Biochemist: The target is an IclR-ED domain-containing protein from Isosphaeraceae: MRLASGKDDTPAKNAASEWSEIRRRMEELGVGRFWVEGEFGGPVTFRCVVPVIGDRAVSQHFEAEGQDLVSAAQDALRRIALWRATEPAS

The starting nanobody, numbered sequentially along its chain, is: QVKLEESGGGSVQAGGSLRLSCAASGHTYSNYTMGWFRQVPGKEREGVARILTLYDITWYADSVRDRFTISQDNAKNTVYLQMNSLKLEDTAIYYCTLSRGYNLRTPSPYEVWGQGTQVTVSS

Folding the sequences together gives this model.
Amino acid sequence: MRLASGKDDTPAKNAASEWSEIRRRMEELGVGRFWVEGEFGGPVTFRCVVPVIGDRAVSQHFEAEGQDLVSAAQDALRRIALWRATEPAS
Amino acid sequence: QVKLEESGGGSVQAGGSLRLSCAASGHTYSNYTMGWFRQVPGKEREGVARILTLYDITWYADSVRDRFTISQDNAKNTVYLQMNSLKLEDTAIYYCTLSRGYNLRTPSPYEVWGQGTQVTVSS
């Protein structure tokens, strides 16, 4: 019963690991630069750009607001994935 | 109150390297933004490199991207700025800063500022 080592209830540690997964998804979705605004404890805005396939001079912008960084970024990535799935091949 | 202890500045020839250090004390935050702004006398302060410590998210001004690297040692509440391939235009007073905001490019209204460290690059 090894357990409890799971001080897995450490919020800062969990947030960092969730962000690592978001970074991996951003690479998979082709996200370029991103920006974050807000104060800790308040709403957070995540913005990013994704190059349009077949036209590297054009980028699509995505923006989402969330209760924290992870929430805002996850919402933006879901919008990018939906945009990819519903976009005619460019 | 938060205190910032700065070190590592000085003079160097163009093409050389310097490493700045900044240790934060007097707080118990698990997440904060730290890094450097710089100022050439007579010009506005500009952001150089910042790091959001909990997420290890970094930002660099375009003028220093690929030459400067910001890193952290969370156990010591310390951030480091490795400055390579230094140019004459990098000469400035470098201010370590700390804030509780997510915006890495601009200072927050409650940004804590260090005393500043002179960096001088000569030909």

Structural biologist: All structures and binding outcomes here are computed predictions, not assay measurements.

Biochemist: The first step puts isoleucine in place of the binder's Tyr55 in CDR2 and leucine in place of Tyr102 in CDR3. Tyr55 rests against target Ala15, Trp19 and Leu69; Tyr102 against target Val36, Gly38, Glu39, Phe40, Val44 and Leu69, with a backbone hydrogen bond to Gly38. Does binding get worse or better?

Structural biologist: Worse, the prediction says. No reliable binding arrangement emerges, perhaps because smaller aliphatic side chains cannot cover what the two rings do.

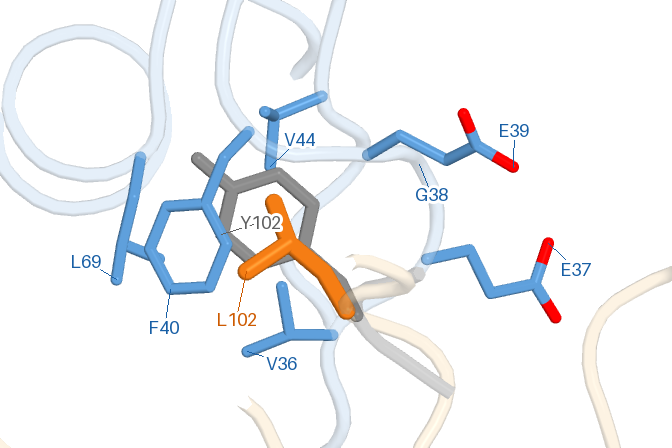
Leucine (orange) in place of Tyr102 (gray), with target residues including Val36, Phe40 and Val44 in blue. Each close-up shows one of several predicted models, with close polar atoms joined by dashes; the text goes by what most predictions agree on, which may be fewer bonds.

Biochemist: Next, tyrosine replaces Leu52 in CDR2, which grazes target Leu69, and leucine replaces Gly101 in CDR3, which grazes target Gly38, Glu39 and Phe40. Is binding up, down or flat?

Structural biologist: Predicted down, with no convincing placement. The added bulk may crowd the interface at either position.

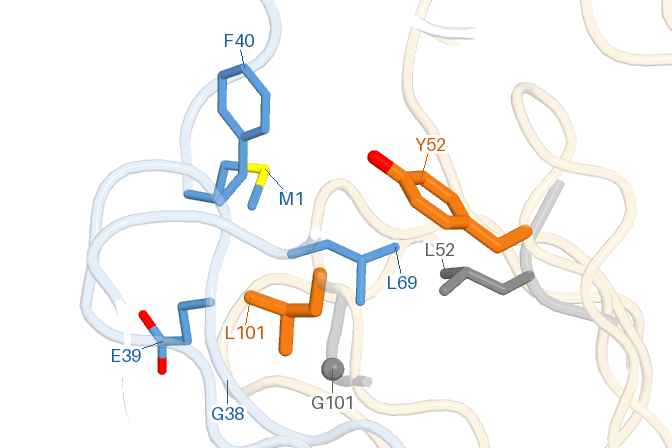
Leucine in place of Gly101 and tyrosine in place of Leu52, with target Glu39, Phe40 and Leu69.

Biochemist: Imagine phenylalanine in place of CDR2's Ile57, which lies against target Trp19 and Phe34, and glycine in place of CDR3's Arg100, which meets target Phe40 through packing and a backbone hydrogen bond. How does affinity compare with the reference, our best design so far?

Structural biologist: Lower predicted affinity, and the complex is uncertain. Glycine may loosen the loop, or phenylalanine may fit poorly against the target's rings.

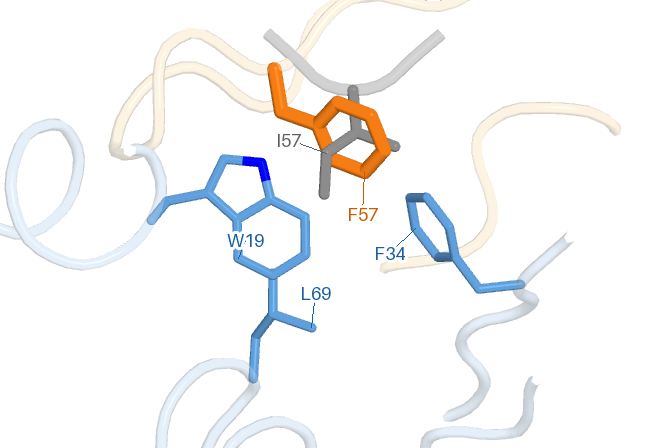
Phenylalanine in place of Ile57, with target Trp19, Phe34 and Leu69.

Biochemist: Take phenylalanine in place of Leu52, at the edge of target Leu69, and tryptophan in place of Tyr102, on the target's Val36 and Val44 patch. Stronger or weaker?

Structural biologist: Weaker, as modelled, without a dependable pose. Both original residues reach target Leu69, so their larger replacements may compete for room.

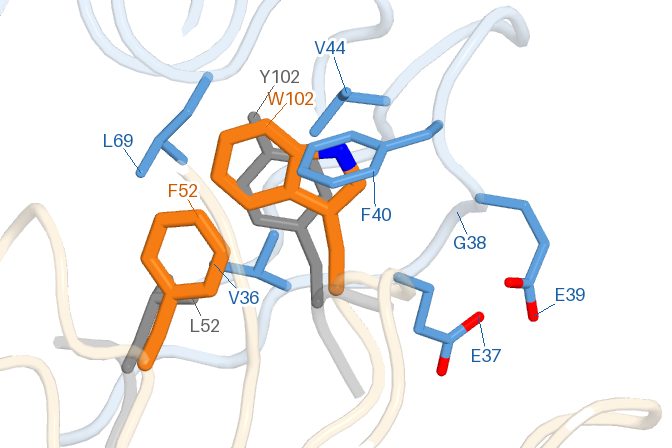
Tryptophan in place of Tyr102 and phenylalanine in place of Leu52, with target Val36, Val44 and Leu69.

Biochemist: Now phenylalanine replaces CDR1's Asn31, which brushes target Phe40, and lysine replaces Tyr55, which covers target Ala15, Trp19 and Leu69. What happens to complex formation?

Structural biologist: It is predicted to be strongly disfavoured, with no clear docking. A charge on that hydrophobic patch is a plausible cost, though Phe31 may contribute.

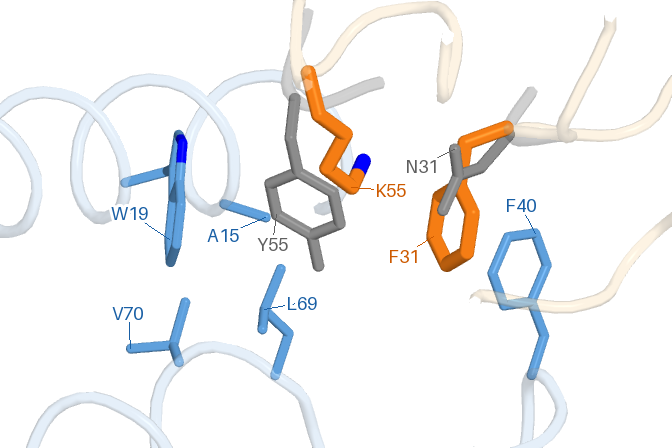
Lysine in place of Tyr55 and phenylalanine in place of Asn31, overlaid on the earlier pose, with target Trp19, Phe40 and Leu69.

Biochemist: Leucine replaces Gly101, beside the target's Gly38 to Phe40 loop, and lysine replaces CDR3's Arg105, which has no lasting contact. Is that neutral?

Structural biologist: Yes, neutral in the prediction, so the reference stays. Leu101 leans on target Glu39 with no net benefit. Its tolerance here suggests that tyrosine at 52 is the likelier burden in the earlier pairing.

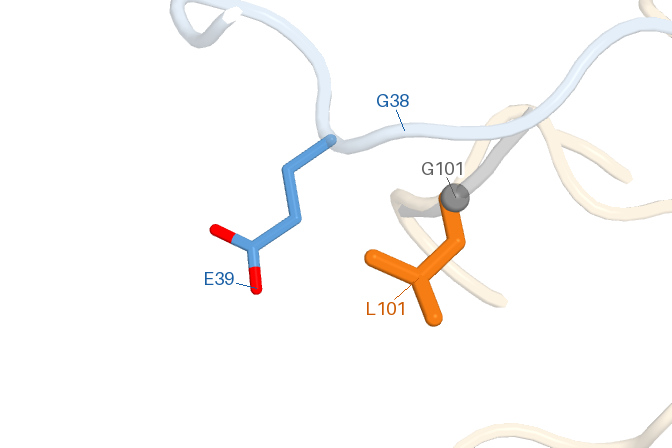
Leucine in place of Gly101, with target Gly38 and Glu39.

Biochemist: What about lysine in place of Gly101, by that same loop, and aspartate in place of CDR3's Asn103, which skims target Val36, Glu37 and Gly38? Worse or better?

Structural biologist: Most likely neither, as computed, and neither is kept. Lys101 lies against target Glu39, while Asp103 keeps the same faint contacts. Near two target glutamates, the opposite charges might offset each other.

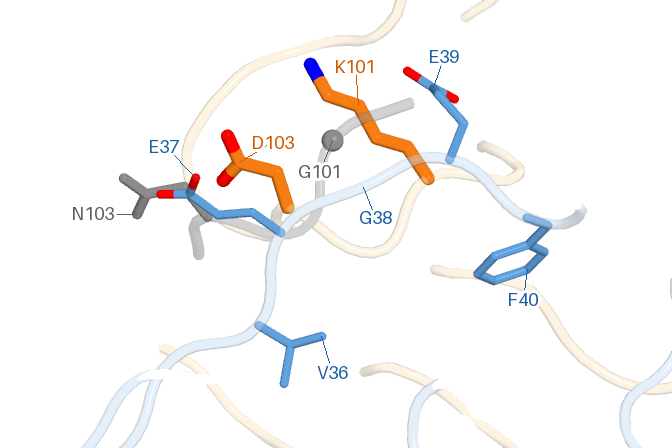
Aspartate in place of Asn103 and lysine in place of Gly101, with target Glu37, Gly38 and Glu39.

Biochemist: This step has glutamate in place of Tyr102, which spans the target's loop, Val36, Val44 and Leu69, and asparagine in place of CDR3's Tyr110, which has no regular contact. Up, down or flat?

Structural biologist: Up, by prediction, and both substitutions enter the reference. Glu102 keeps target Val36, Val44 and the backbone bond to Gly38 but packs less widely, and Asn110 gains no partner. The contacts don't explain the gain, and neither substitution can be credited alone.

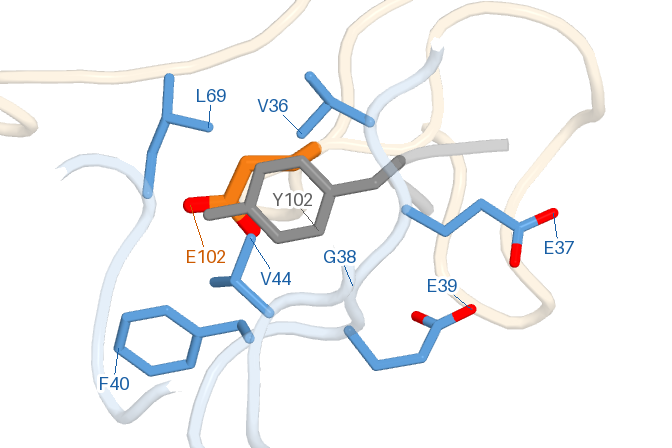
Glutamate in place of Tyr102, with target Val36, Gly38 and Val44.

Biochemist: Imagine that reference with phenylalanine in place of CDR1's Tyr32, which has no consistent contact, and leucine in place of CDR3's Pro109, which brushes target Glu39. How does affinity compare?

Structural biologist: Lower than the reference, as predicted, with no settled placement. Such sparse contacts explain little; the binder's own loop shapes may be affected.

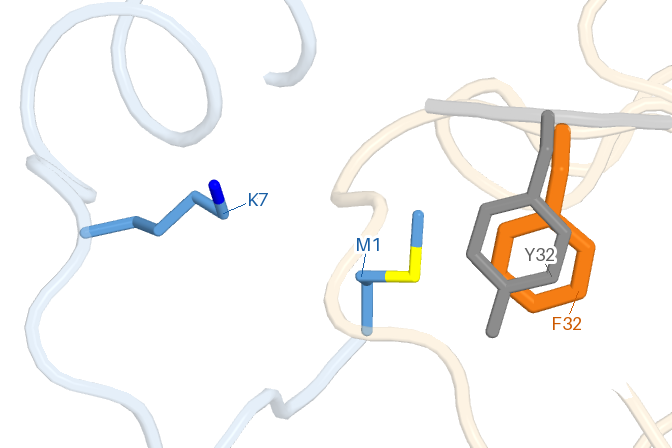
Phenylalanine in place of Tyr32, with target Met1 and Lys7.

Biochemist: Arginine replaces CDR2's Leu54, which sits on target Ala12, and aspartate replaces Arg100, which sits on target Phe40. Stronger or weaker?

Structural biologist: Much weaker in the model, which finds no trustworthy complex. Arginine brings charge to a small nonpolar contact, and aspartate lacks the long side chain that can lie along a ring. Either could be responsible.

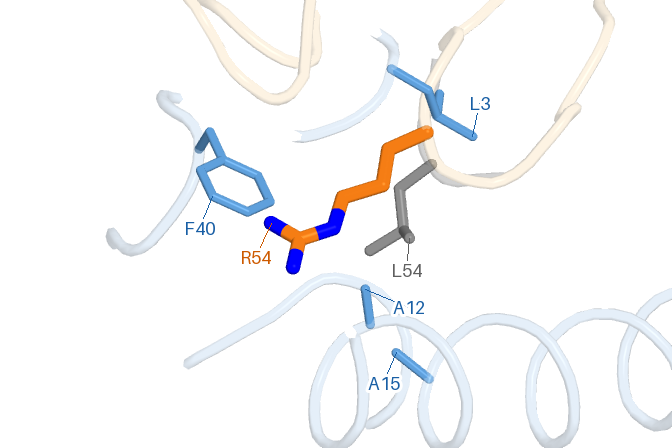
Arginine in place of Leu54, with target Leu3, Ala12 and Ala15.

Biochemist: Predict complex formation with alanine in place of Gly101 and glycine in place of Pro109, both lightly touching the target's loop around Glu39.

Structural biologist: It is predicted to be heavily disfavoured, and the pose is unresolved. Since position 101 accepts leucine and lysine in the starting design, I suspect extra flexibility at 109, though this pair cannot establish that.

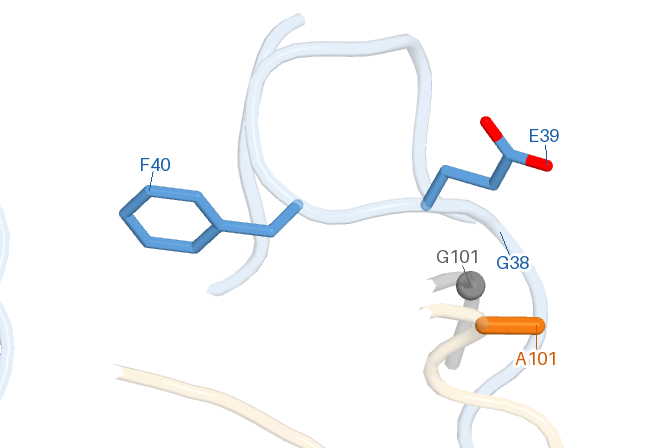
Alanine in place of Gly101, with target Gly38, Glu39 and Phe40.

Biochemist: Isoleucine replaces CDR2's Thr58, which has no stable contact, and tyrosine replaces Pro109, just touching target Glu39. Is that neutral?

Structural biologist: No, it's predicted to be beneficial, and both are carried forward. Tyr109 hydrogen-bonds through its backbone to target Glu39, and binder Asn103 gains a backbone bond with target Gly38. Ile58 finds no steady partner. CDR3 may sit better against the target's loop, though either substitution could be behind that.

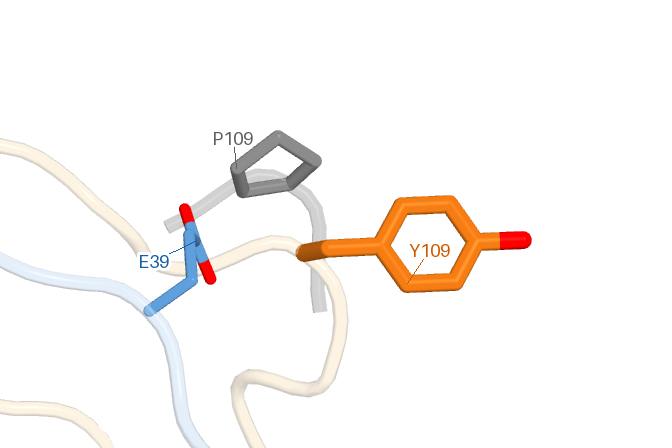
Tyrosine in place of Pro109, with target Glu39.

Biochemist: Now isoleucine replaces CDR1's Thr33, which lacks a lasting contact, and tyrosine returns in place of Glu102, which holds target Val36, Val44 and Gly38. Worse or better?

Structural biologist: Better, by prediction, and this becomes the reference. Tyr102 packs against target Glu37, Gly38, Val44 and Leu69, keeping the backbone bond to Gly38, while Ile33 has no regular contact. Binder Tyr55 gains a backbone hydrogen bond to target Trp19, and binder Asn103 settles against target Glu37, although the previous step's two new bonds go. The ring's wider coverage may help, but Ile33 could act indirectly.

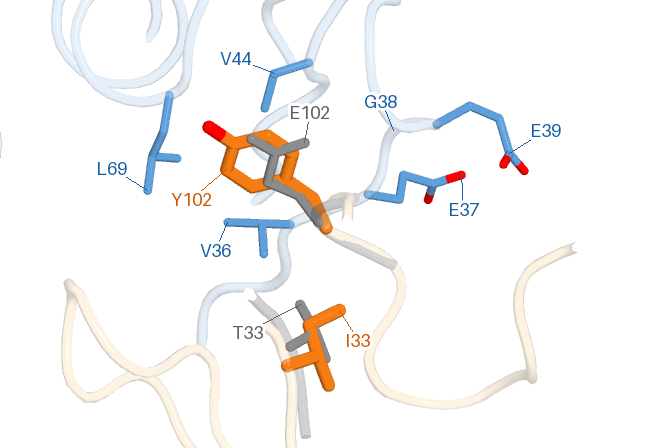
Tyrosine in place of Glu102 and isoleucine in place of Thr33, with target Glu37, Gly38, Val44 and Leu69.

Biochemist: Tyrosine replaces Leu54, on target Ala12, and glutamine replaces Ile57, on target Trp19 and Phe34. Up, down or flat?

Structural biologist: Sharply down, as computed, and the binder shifts. Tyr54 meets target Pro11 and Ala16 and hydrogen-bonds to Ala12's backbone. Gln57 hydrogen-bonds to target Trp19 and Arg23, still lying against Trp19 but leaving Phe34. Despite some new packing elsewhere, binder Tyr55 and Asn103 lose their bonds to target Trp19 and Gly38. The new polar contacts apparently cannot repay the disturbed fit.

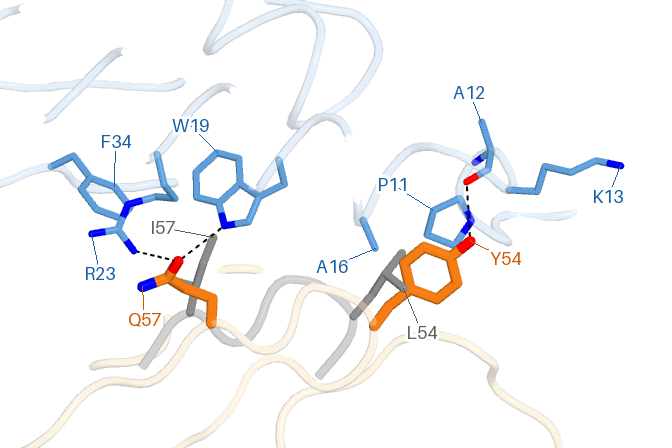
Tyrosine in place of Leu54 and glutamine in place of Ile57, with target Ala12, Trp19, Arg23 and Phe34.

Biochemist: Imagine isoleucine in place of Gly101, skimming the target's loop, and leucine in place of Asn103, which now touches target Glu37 and hydrogen-bonds to Glu39 and Gly38's backbone. How does affinity compare?

Structural biologist: Far lower predicted affinity than the reference, without a credible pose. Leucine cannot make asparagine's side-chain hydrogen bonds, and branched isoleucine may strain the loop.

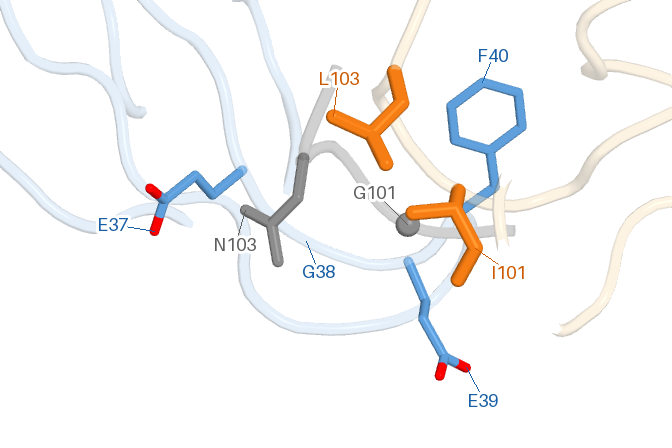
Isoleucine in place of Gly101 and leucine in place of Asn103, with target Glu37, Gly38 and Glu39.

Biochemist: Arginine replaces Tyr55, on target Ala15, Trp19 and Leu69, and asparagine replaces Tyr102, on target Glu37, Gly38, Val44 and Leu69. Stronger or weaker?

Structural biologist: Far weaker is the prediction, and the placement is unreliable. Both rings around target Leu69 give way to strongly polar groups, probably sacrificing hydrophobic packing.

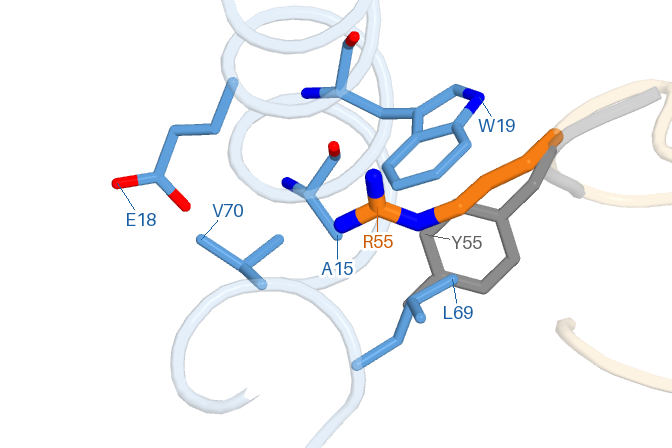
Arginine in place of Tyr55, overlaid on the earlier pose, with target Ala15, Trp19 and Leu69.

Biochemist: From those same contacts, what happens to complex formation with aspartate in place of Tyr55 and methionine in place of Tyr102?

Structural biologist: It is predicted to be greatly disfavoured, with no well-defined complex. Aspartate would be costly to bury beside target Trp19, and methionine, though hydrophobic, lacks a flat face.

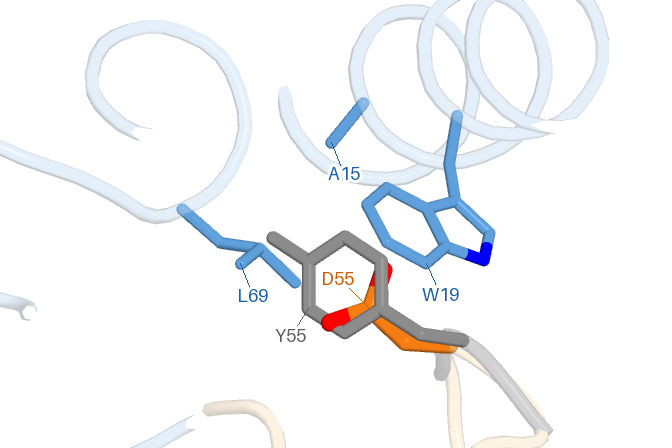
Aspartate in place of Tyr55, overlaid on the earlier pose, with target Ala15, Trp19 and Leu69.

Biochemist: Alanine replaces Tyr55, against target Trp19, and proline replaces Tyr102, backbone-bonded to target Gly38. Is that neutral?

Structural biologist: No, it's predicted to be very detrimental, and no firm arrangement appears. Alanine removes most of the packing surface, while proline lacks a backbone NH and could disrupt the pairing with Gly38.

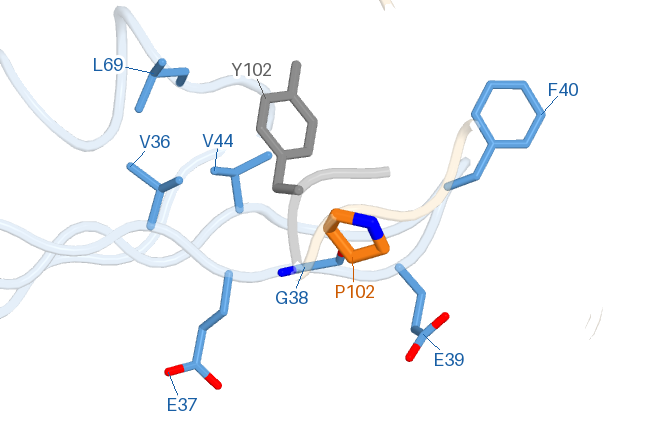
Proline in place of Tyr102, overlaid on the earlier pose, with target Gly38, Val44 and Leu69.

Biochemist: Which design is best overall?

Structural biologist: The one with isoleucine in place of both Thr33 and Thr58, tyrosine in place of Pro109 and asparagine in place of Tyr110: QVKLEESGGGSVQAGGSLRLSCAASGHTYSNYIMGWFRQVPGKEREGVARILTLYDIIWYADSVRDRFTISQDNAKNTVYLQMNSLKLEDTAIYYCTLSRGYNLRTPSYNEVWGQGTQVTVSS

It is predicted to bind far better than the start, with a confidently modelled interface. None of those substitutions supplies a main contact, so they may work by shaping the binder's loops.

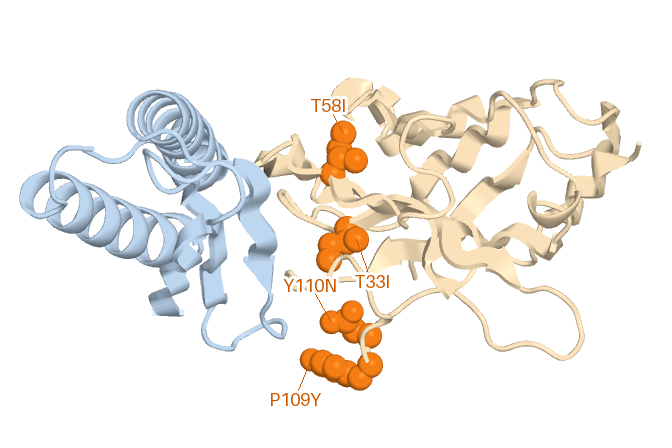
The final complex, with the target pale blue, the binder pale orange and side chains differing from the start as orange spheres.

Biochemist: So what does this target want from a binder?

Structural biologist: The predictions favour a hydrophobic CDR2: leucine at 54 on target Ala12, tyrosine at 55 across Ala15, Trp19 and Leu69, and isoleucine at 57 against Trp19 and Phe34. In CDR3 they favour arginine at 100 along target Phe40, a small hydrogen-bonding residue like asparagine at 103 facing Gly38 and Glu39, and a backbone bond from 102 to Gly38. Tyrosine fills 102 in the best design, though glutamate also appears in an improved one.

They disfavour variants that lose Tyr55, put rings at 52, bring charge or polarity to 54 and 57, or shorten Arg100. Every step pairs two substitutions, so those individual preferences remain inferences.